Replacements in a nanobody against a Nocardia oxidase-domain protein

The nanobody covers a stretch of β-strands, with neighbouring loops and a little helix, where nonpolar side chains lie among charged ones. This surface belongs to a pyridoxamine 5'-phosphate oxidase putative domain-containing protein from Nocardia, possibly represented here by just one domain. All structures and outcomes below are computed predictions, untested by experiment.

Target sequence: MNPEVKTDELARVIADYDLAHLITVGDNSLPRVVPVHPVPHSGRLHVPAPGSHTRDNVAARPAVSLVWAPREPTGYSLIVDGLGTLEDDQLVIAPTRAILHRVAAPGQVAAEGECGNDCRVIPL

Starting nanobody: EVQLVESGGGLVQAGGSLRLFCAASGFTVSENVTAWLRQAPGKRREWVAMILPEGSTDYADSVKDRFTISRDNAKNTVSLQMNSLKPEDTAIYFCAALVETRGSIFQQTLHWGQGTQVTVSS

In silico complex, binder last:
């Protein structure tokens, strides 16, 4: 029996990381990448004071991604996809998928349809 | 080709109910995140309900306990039951999906349809 809700697990994982990069998609499929410190709260990820281009992107296309780099060379990246909502002076992200990803050792071959590396899906 | 076609919108009095439908083609609703977005006059587009592949659902605070997202895997459709409607629910409602490219966990594209108008009068 797992007594914890899915969003609690993600919040715990995020606490092991520092800086994230927020990816939003602009016109003509151009990505915008900005450094952020998302704050987990009540199953959401909050990004305070998003810039105007980030706001414009989310208003047109609410799908966003967050990537945290590993703290150590052999550690996992954390990747969170979600749907964004603009509330007052915040971007609020409802997660849709969360993955821990580590690059496979040289010479490793991934199974078809997988991420190609060491991937662990965090239940949401 | 991915397509999403919304229906069921209309005019309803406050306190009333409507059920929206979304016919999906080009992907399987049970294998992808599907959602309902809405855009009220003069406001930004916002998501209001979503359903994950494993069946869990999530809602925006403004519609929680009033709206219910569901899907019919046999018909490949998604529905939004809207109860206790308020004038502020007036919006164009869009069915949306995050569709994976070639089964790659890193490659998803957001799609949505043309939308269906919901108008709630007082």
């Amino acid at each position: 029996m797992n007594p914890e809700v899915k969003t609690d697990e993600l919040a715990r994982v995020i606490a092991d990381y520092d800086l994230a990069h927020l990816i939003t998609v602009g016109d003509n499929s151009l990505p915008r990448v900005v450094p952020v410190h998302p704050v987990p709260h009540s199953g959401r990820l909050h990004v305070p004071a998003p810039g105007s281009h980030t706001r414009d992107n989310v208003a047109a296309r609410p799908a966003v991604s967050l990537v945290w780099a590993p703290r150590e060379p052999t550690g996992y990246s954390l990747i969170v996809d979600g749907l964004g909502t603009l509330e007052d002076d915040q971007l609020v992200i409802a997660p849709t998928r969360a993955i821990l990803h580590r690059v496979a050792a040289p010479g490793q071959v991934a199974a078809e349809g997988e991420c190609g590396n060491d991937c662990r899906v965090i239940p949401l | 080709e991915v397509q999403l076609v919304e229906s069921g919108g209309g005019l309803v009095q406050a306190g009333g109910s409507l059920r929206l439908f979304c016919a999906a083609s080009g992907f399987t609703v049970s294998e992808n995140v599907t959602a309902w977005l809405r855009q009220a006059p003069g406001k930004r587009r916002e998501w209001v309900a979503m359903i994950l592949p494993e069946g869990s659902t999530d809602y925006a605070d403004s519609v929680k306990d009033r709206f219910t997202i569901s899907r019919d895997n046999a018909k490949n459709t998604v529905s939004l039951q809207m109860n206790s409607l308020k004038p502020e629910d007036t919006a164009i409602y869009f069915c949306a999906a995050l569709v994976e490219t070639r089964g790659s966990i890193f490659q998803q594209t957001l799609h949505w349809g043309q939308g269906t108008q919901v108008t709630v009068s007082s």

Numbering is sequential along each chain and follows no antibody scheme. At the start, binder Trp47 and Met50 rest on target Leu83 and Ala94, while binder Asp58 pairs with target Arg44. CDR3, the third binding loop, reaches from target Pro62 across Arg97 to Cys115. Each step alters the current lead, the best binder so far, and is compared with it.

Step 1 makes p.Val33Thr in CDR1, and predicted binding is essentially unchanged. Both similarly shaped side chains lie against target Thr96, and the added hydroxyl finds no evident target partner. Valine stays.

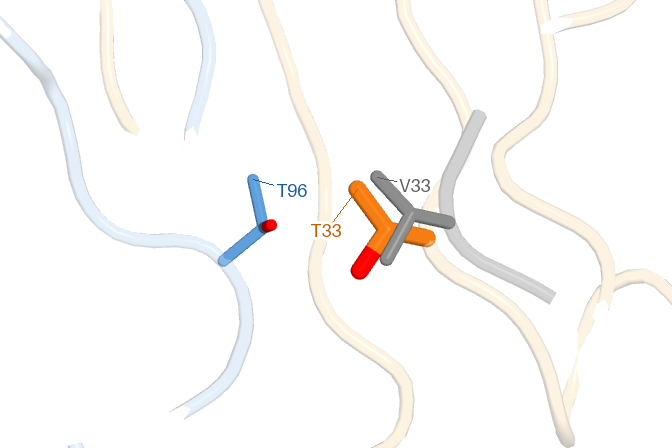
Binder p.Val33Thr beside target Thr96, with the old side chain gray, the new one orange and the target blue. Here and below, any dashes link polar atoms that lie close in one sampled model; the description keeps to bonds found in a majority of the models.

Step 2 combines p.Ala35Leu in CDR1 with p.Met50Tyr in CDR2, and predicted affinity decreases sharply. Binder Ala35 only grazes target Leu83, while Met50 fits against target Leu83, Ala94 and Thr96. The variant cannot be placed reliably, so crowding by the larger side chains is only an inference. Neither is kept.

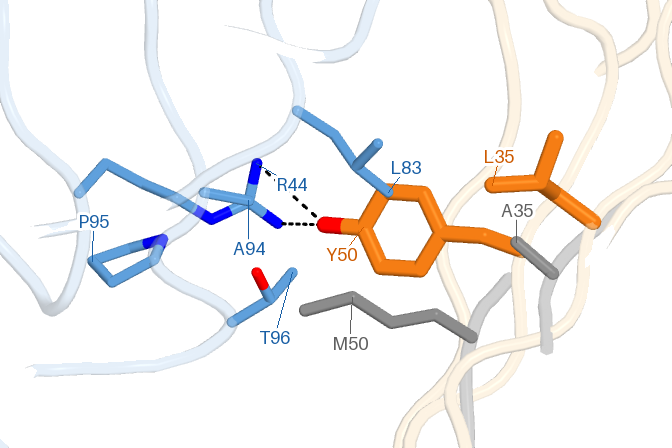
Binder p.Ala35Leu and p.Met50Tyr near target Leu83, Ala94 and Thr96.

In step 3, p.Ile105Gln in CDR3 is expected to reduce affinity. The backbone hydrogen bond to target Arg97 and contact with target Cys115 survive, but packing against target Ile99 disappears. A polar amide probably suits that nonpolar neighbour less well, and isoleucine stays.

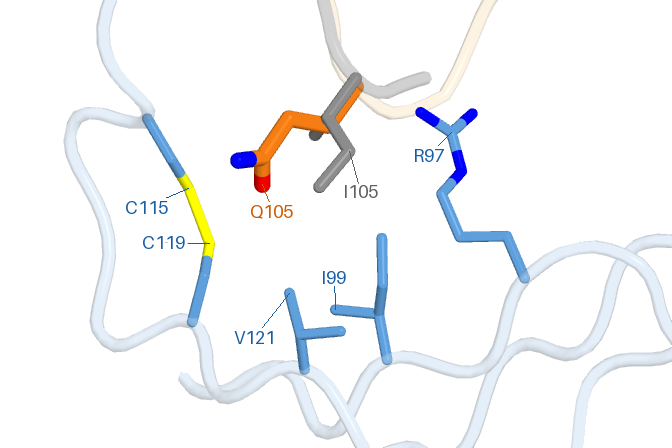
Binder p.Ile105Gln with target Arg97, Ile99 and Cys115.

With p.Gln108Tyr in CDR3, step 4 is expected to give a much weaker binder. Glutamine lies along target Arg97 and hydrogen-bonds to it, whereas the tyrosine variant has no dependable modelled position. A rigid ring may not fit where the flexible amide does, and it is discarded.

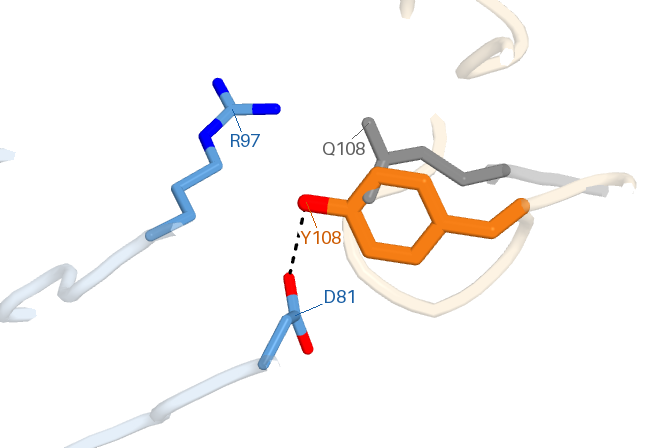
Binder p.Gln108Tyr with target Asp81 and Arg97.

Step 5 tries p.Met50Phe, and predicted binding is far weaker. The variant's placement is uncertain, but methionine's flexible chain may follow the surface of target Leu83, Ala94 and Thr96 in a way a ring cannot. The starting design remains the current lead.

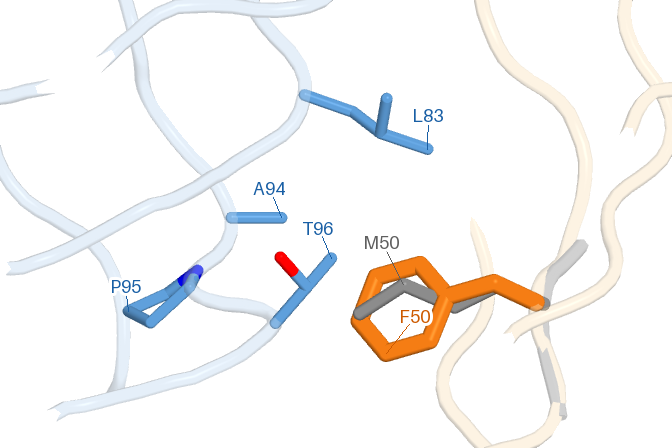
Binder p.Met50Phe, laid onto the earlier design's pose, with target Leu83, Ala94 and Thr96.

Step 6 pairs p.Phe106Gly with p.Leu110Phe in CDR3, and predicted affinity increases. Binder position 106 gives up packing against target Ile79, His101, Cys115 and Cys119, and binder Ile105 loses its backbone hydrogen bond to target Arg97. The new Phe110 covers target Pro62 and Ala63, as leucine does. Aromatic rings often sit well against proline, and glycine may let the loop relax, but neither replacement can be credited alone. Both enter the current lead.

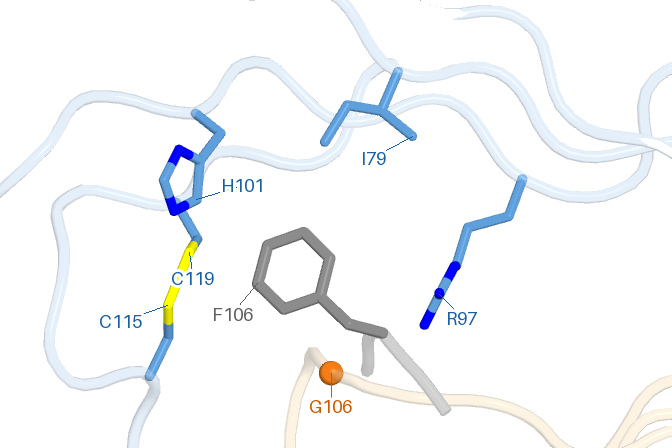
Binder p.Phe106Gly with target Ile79, Arg97, His101, Cys115 and Cys119.

Step 7 brings p.Ile105Pro and p.Gln108Asn, which together are expected to hurt considerably. Binder residue 105 moves from target Ile99 to Glu114 and Cys115, while residue 108 trades packing against target Arg97 for a hydrogen bond to target Asp81. Proline may bend the loop away from its nonpolar partner. The pair is dropped.

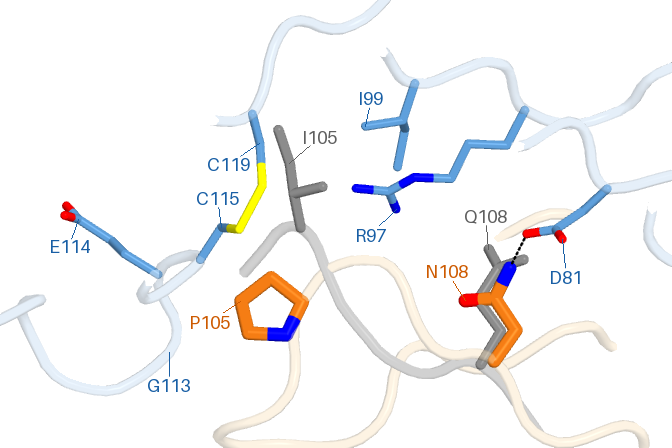
Binder p.Ile105Pro and p.Gln108Asn with target Asp81, Arg97, Ile99, Glu114 and Cys115.

In step 8, p.Tyr59Phe in CDR2 leaves predicted affinity about level. This residue hydrogen-bonds to target Arg44 through its backbone, which plausibly makes the hydroxyl dispensable. A backbone hydrogen bond between binder Arg45 and target Ala59 disappears at no apparent cost. Tyrosine is retained.

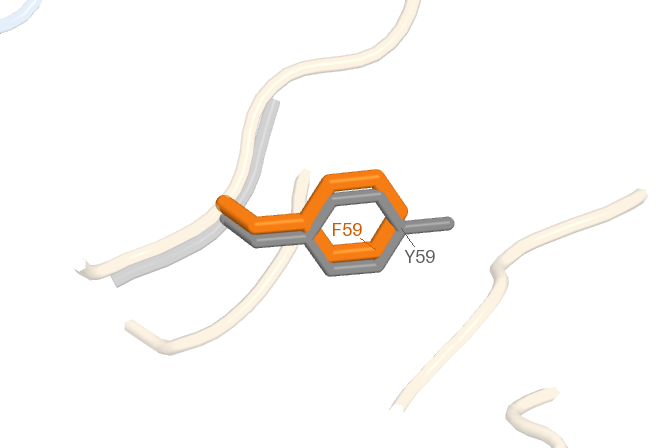
Binder p.Tyr59Phe, with no target residue close enough to draw.

Step 9 joins p.Leu52Ile in CDR2 to p.Phe110Leu, and predicted binding is much weaker. Binder Ile52 keeps target Thr96 and adds Leu124, but Leu110 only skims target Pro62 and Ala63, and binder Arg45 loses its backbone bond. Looser packing at 110 is a plausible cause, though isoleucine's different branching could also matter. Neither is adopted.

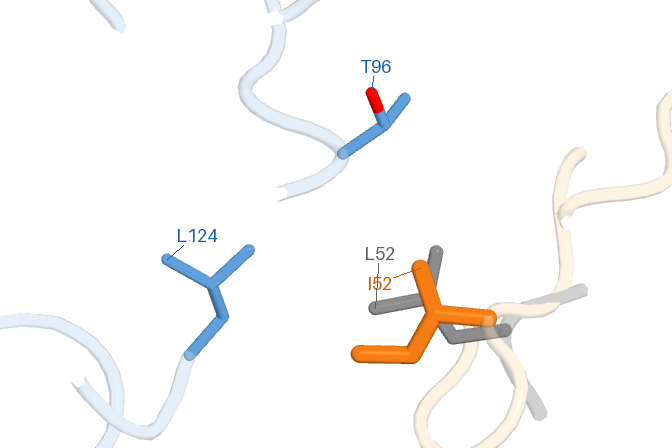
Binder p.Leu52Ile with target Thr96 and Leu124.

Step 10 makes p.Met50Ile and p.Leu52Phe, and predicted affinity decreases. Binder Phe52 still meets target Thr96, but Ile50 reaches only target Leu83, losing Ala94 and Thr96. Binder Ile105 also leaves target Ile99. These losses seem to outweigh gains elsewhere, including a hydrogen bond from binder Arg45 to the backbone of target Ala60. The current lead stands.

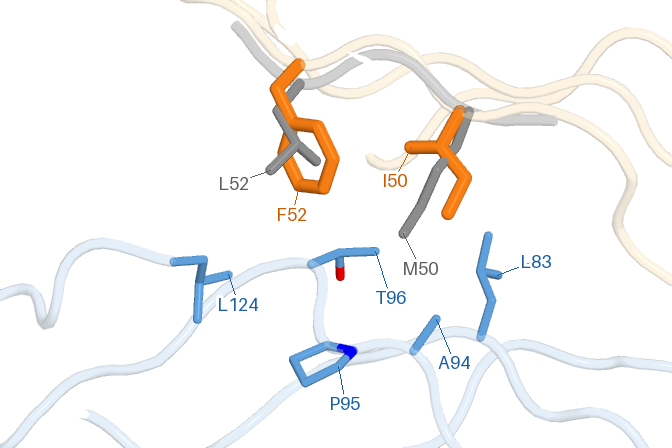
Binder p.Met50Ile and p.Leu52Phe with target Leu83, Ala94, Thr96 and Leu124.

In step 11, p.Glu100Tyr in CDR3 is expected to enhance affinity. A salt bridge to target Arg97 gives way to packing against the same residue. Exposed charge pairs compete with water, so a ring lying against arginine may be worth more. Binder Leu98 also gains contact with target Leu83, and binder Gln108 shifts from target Arg97 to Asp81. Tyr100 joins the current lead.

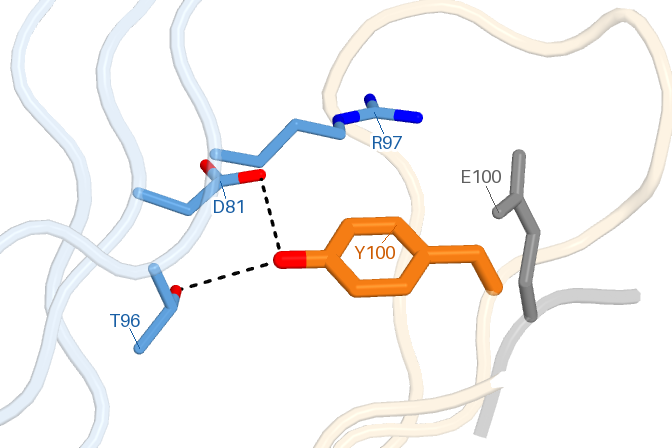
Binder p.Glu100Tyr with target Asp81, Thr96 and Arg97.

Step 12 reverses a CDR3 charge with p.Arg102Asp, and predicted binding stays about the same. Arginine merely brushes target Gly113 and aspartate makes no lasting contact, suggesting a peripheral position. Arginine stays.

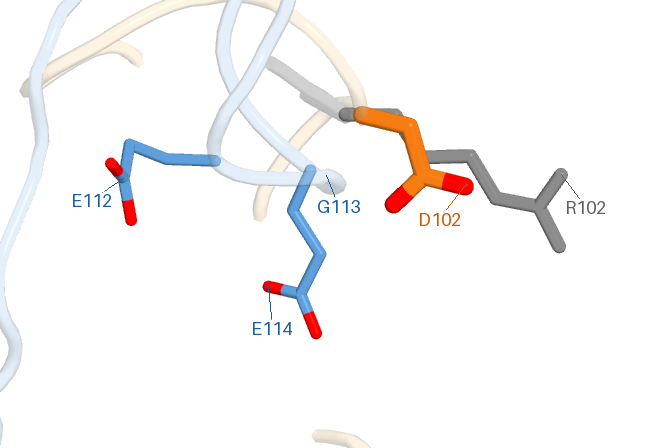
Binder p.Arg102Asp with target Glu112, Gly113 and Glu114.

Step 13, p.Gly106Asp, is expected to hurt. Glycine lightly touches target Asp81 and Arg97, whereas aspartate holds no steady contact, so the contacts explain little. Lost backbone freedom or repulsion from target Asp81 could contribute. Glycine is kept.

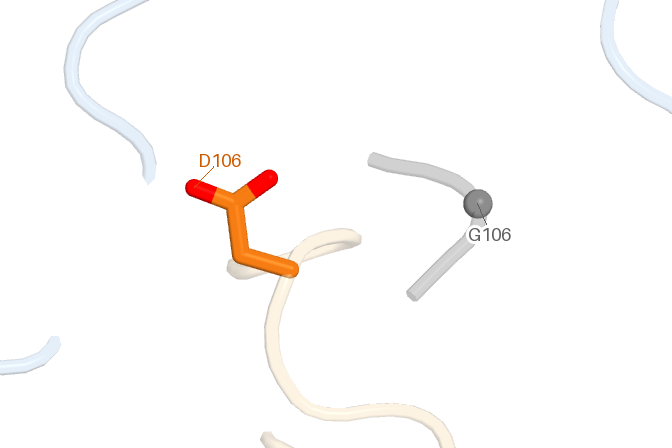
Binder p.Gly106Asp, with the old binder laid onto the new pose and no target residue close enough to draw.

Step 14 applies p.Tyr100Glu and p.Phe110Leu, and the variant is expected to be a weaker binder. The salt bridge to target Arg97 returns, while binder residue 110 keeps target Pro62 and Ala63 but loses Arg61, which phenylalanine reaches in the current lead. This agrees with step 11 without isolating position 110. Both rings stay.

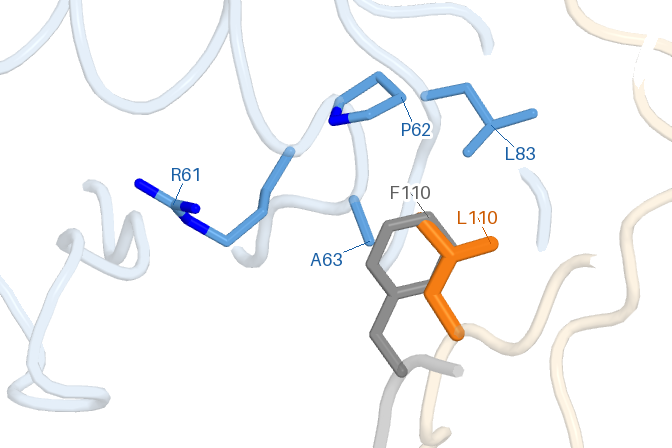
Binder p.Phe110Leu with target Arg61, Pro62, Ala63 and Leu83.

Step 15 combines p.Ser104Arg and p.Phe110Asp in CDR3, and predicted affinity decreases greatly. Where serine hardly reaches target Arg97, binder Arg104 hydrogen-bonds to it through its own backbone and also bonds to the backbone of target Thr96. Binder Asp110, however, loses target Arg61 and Pro62, keeping only Ala63. Swapping a ring for a charge on this patch probably costs more than the new bonds repay, and neither replacement is kept.

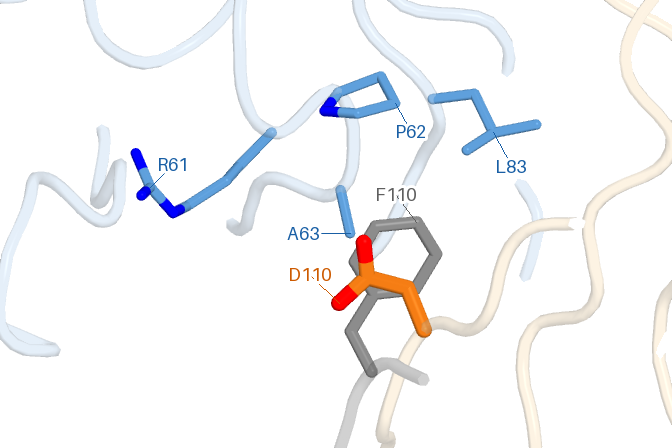
Binder p.Phe110Asp with target Arg61, Pro62, Ala63 and Leu83.

The best design overall comes from step 11 and carries p.Glu100Tyr, p.Phe106Gly and p.Leu110Phe. Its predicted binding is far stronger than the starting nanobody's, although the modelled interface is only moderately certain.

Final nanobody: EVQLVESGGGLVQAGGSLRLFCAASGFTVSENVTAWLRQAPGKRREWVAMILPEGSTDYADSVKDRFTISRDNAKNTVSLQMNSLKPEDTAIYFCAALVYTRGSIGQQTFHWGQGTQVTVSS

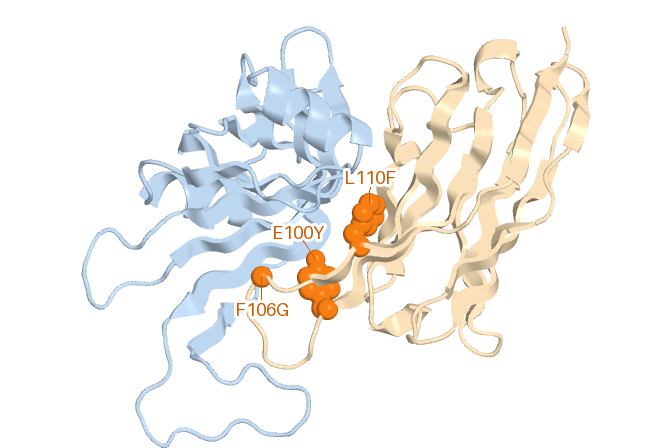
The final complex, with the target pale blue, the binder pale orange and the side chains that differ from the start as orange spheres.

The predictions favor a nonpolar centre over target Leu83, Ala94 and Thr96, supplied by binder Trp47, Met50, Leu52 and Leu98. Flexible methionine appears to suit position 50, since every variant with a ring or branched chain there has weaker predicted binding, though only phenylalanine is tried alone. Binder Trp47 also hydrogen-bonds to target Thr85, and binder Asp58 pairs with target Arg44, but no step tests either.

In the binder's CDR3, the predictions favor tyrosine at 100 against target Arg97, isoleucine at 105 against target Ile99, and glutamine at 108. They also favor glycine at 106 together with phenylalanine at 110, whose ring covers target Arg61, Pro62 and Ala63. They argue against a polar amide at 105, a bulky ring at 108 and aspartate at 106 and, from paired replacements only, against proline at 105 and a smaller or charged residue at 110. On this surface, an added hydrogen bond or salt bridge is not expected to make up for lost packing.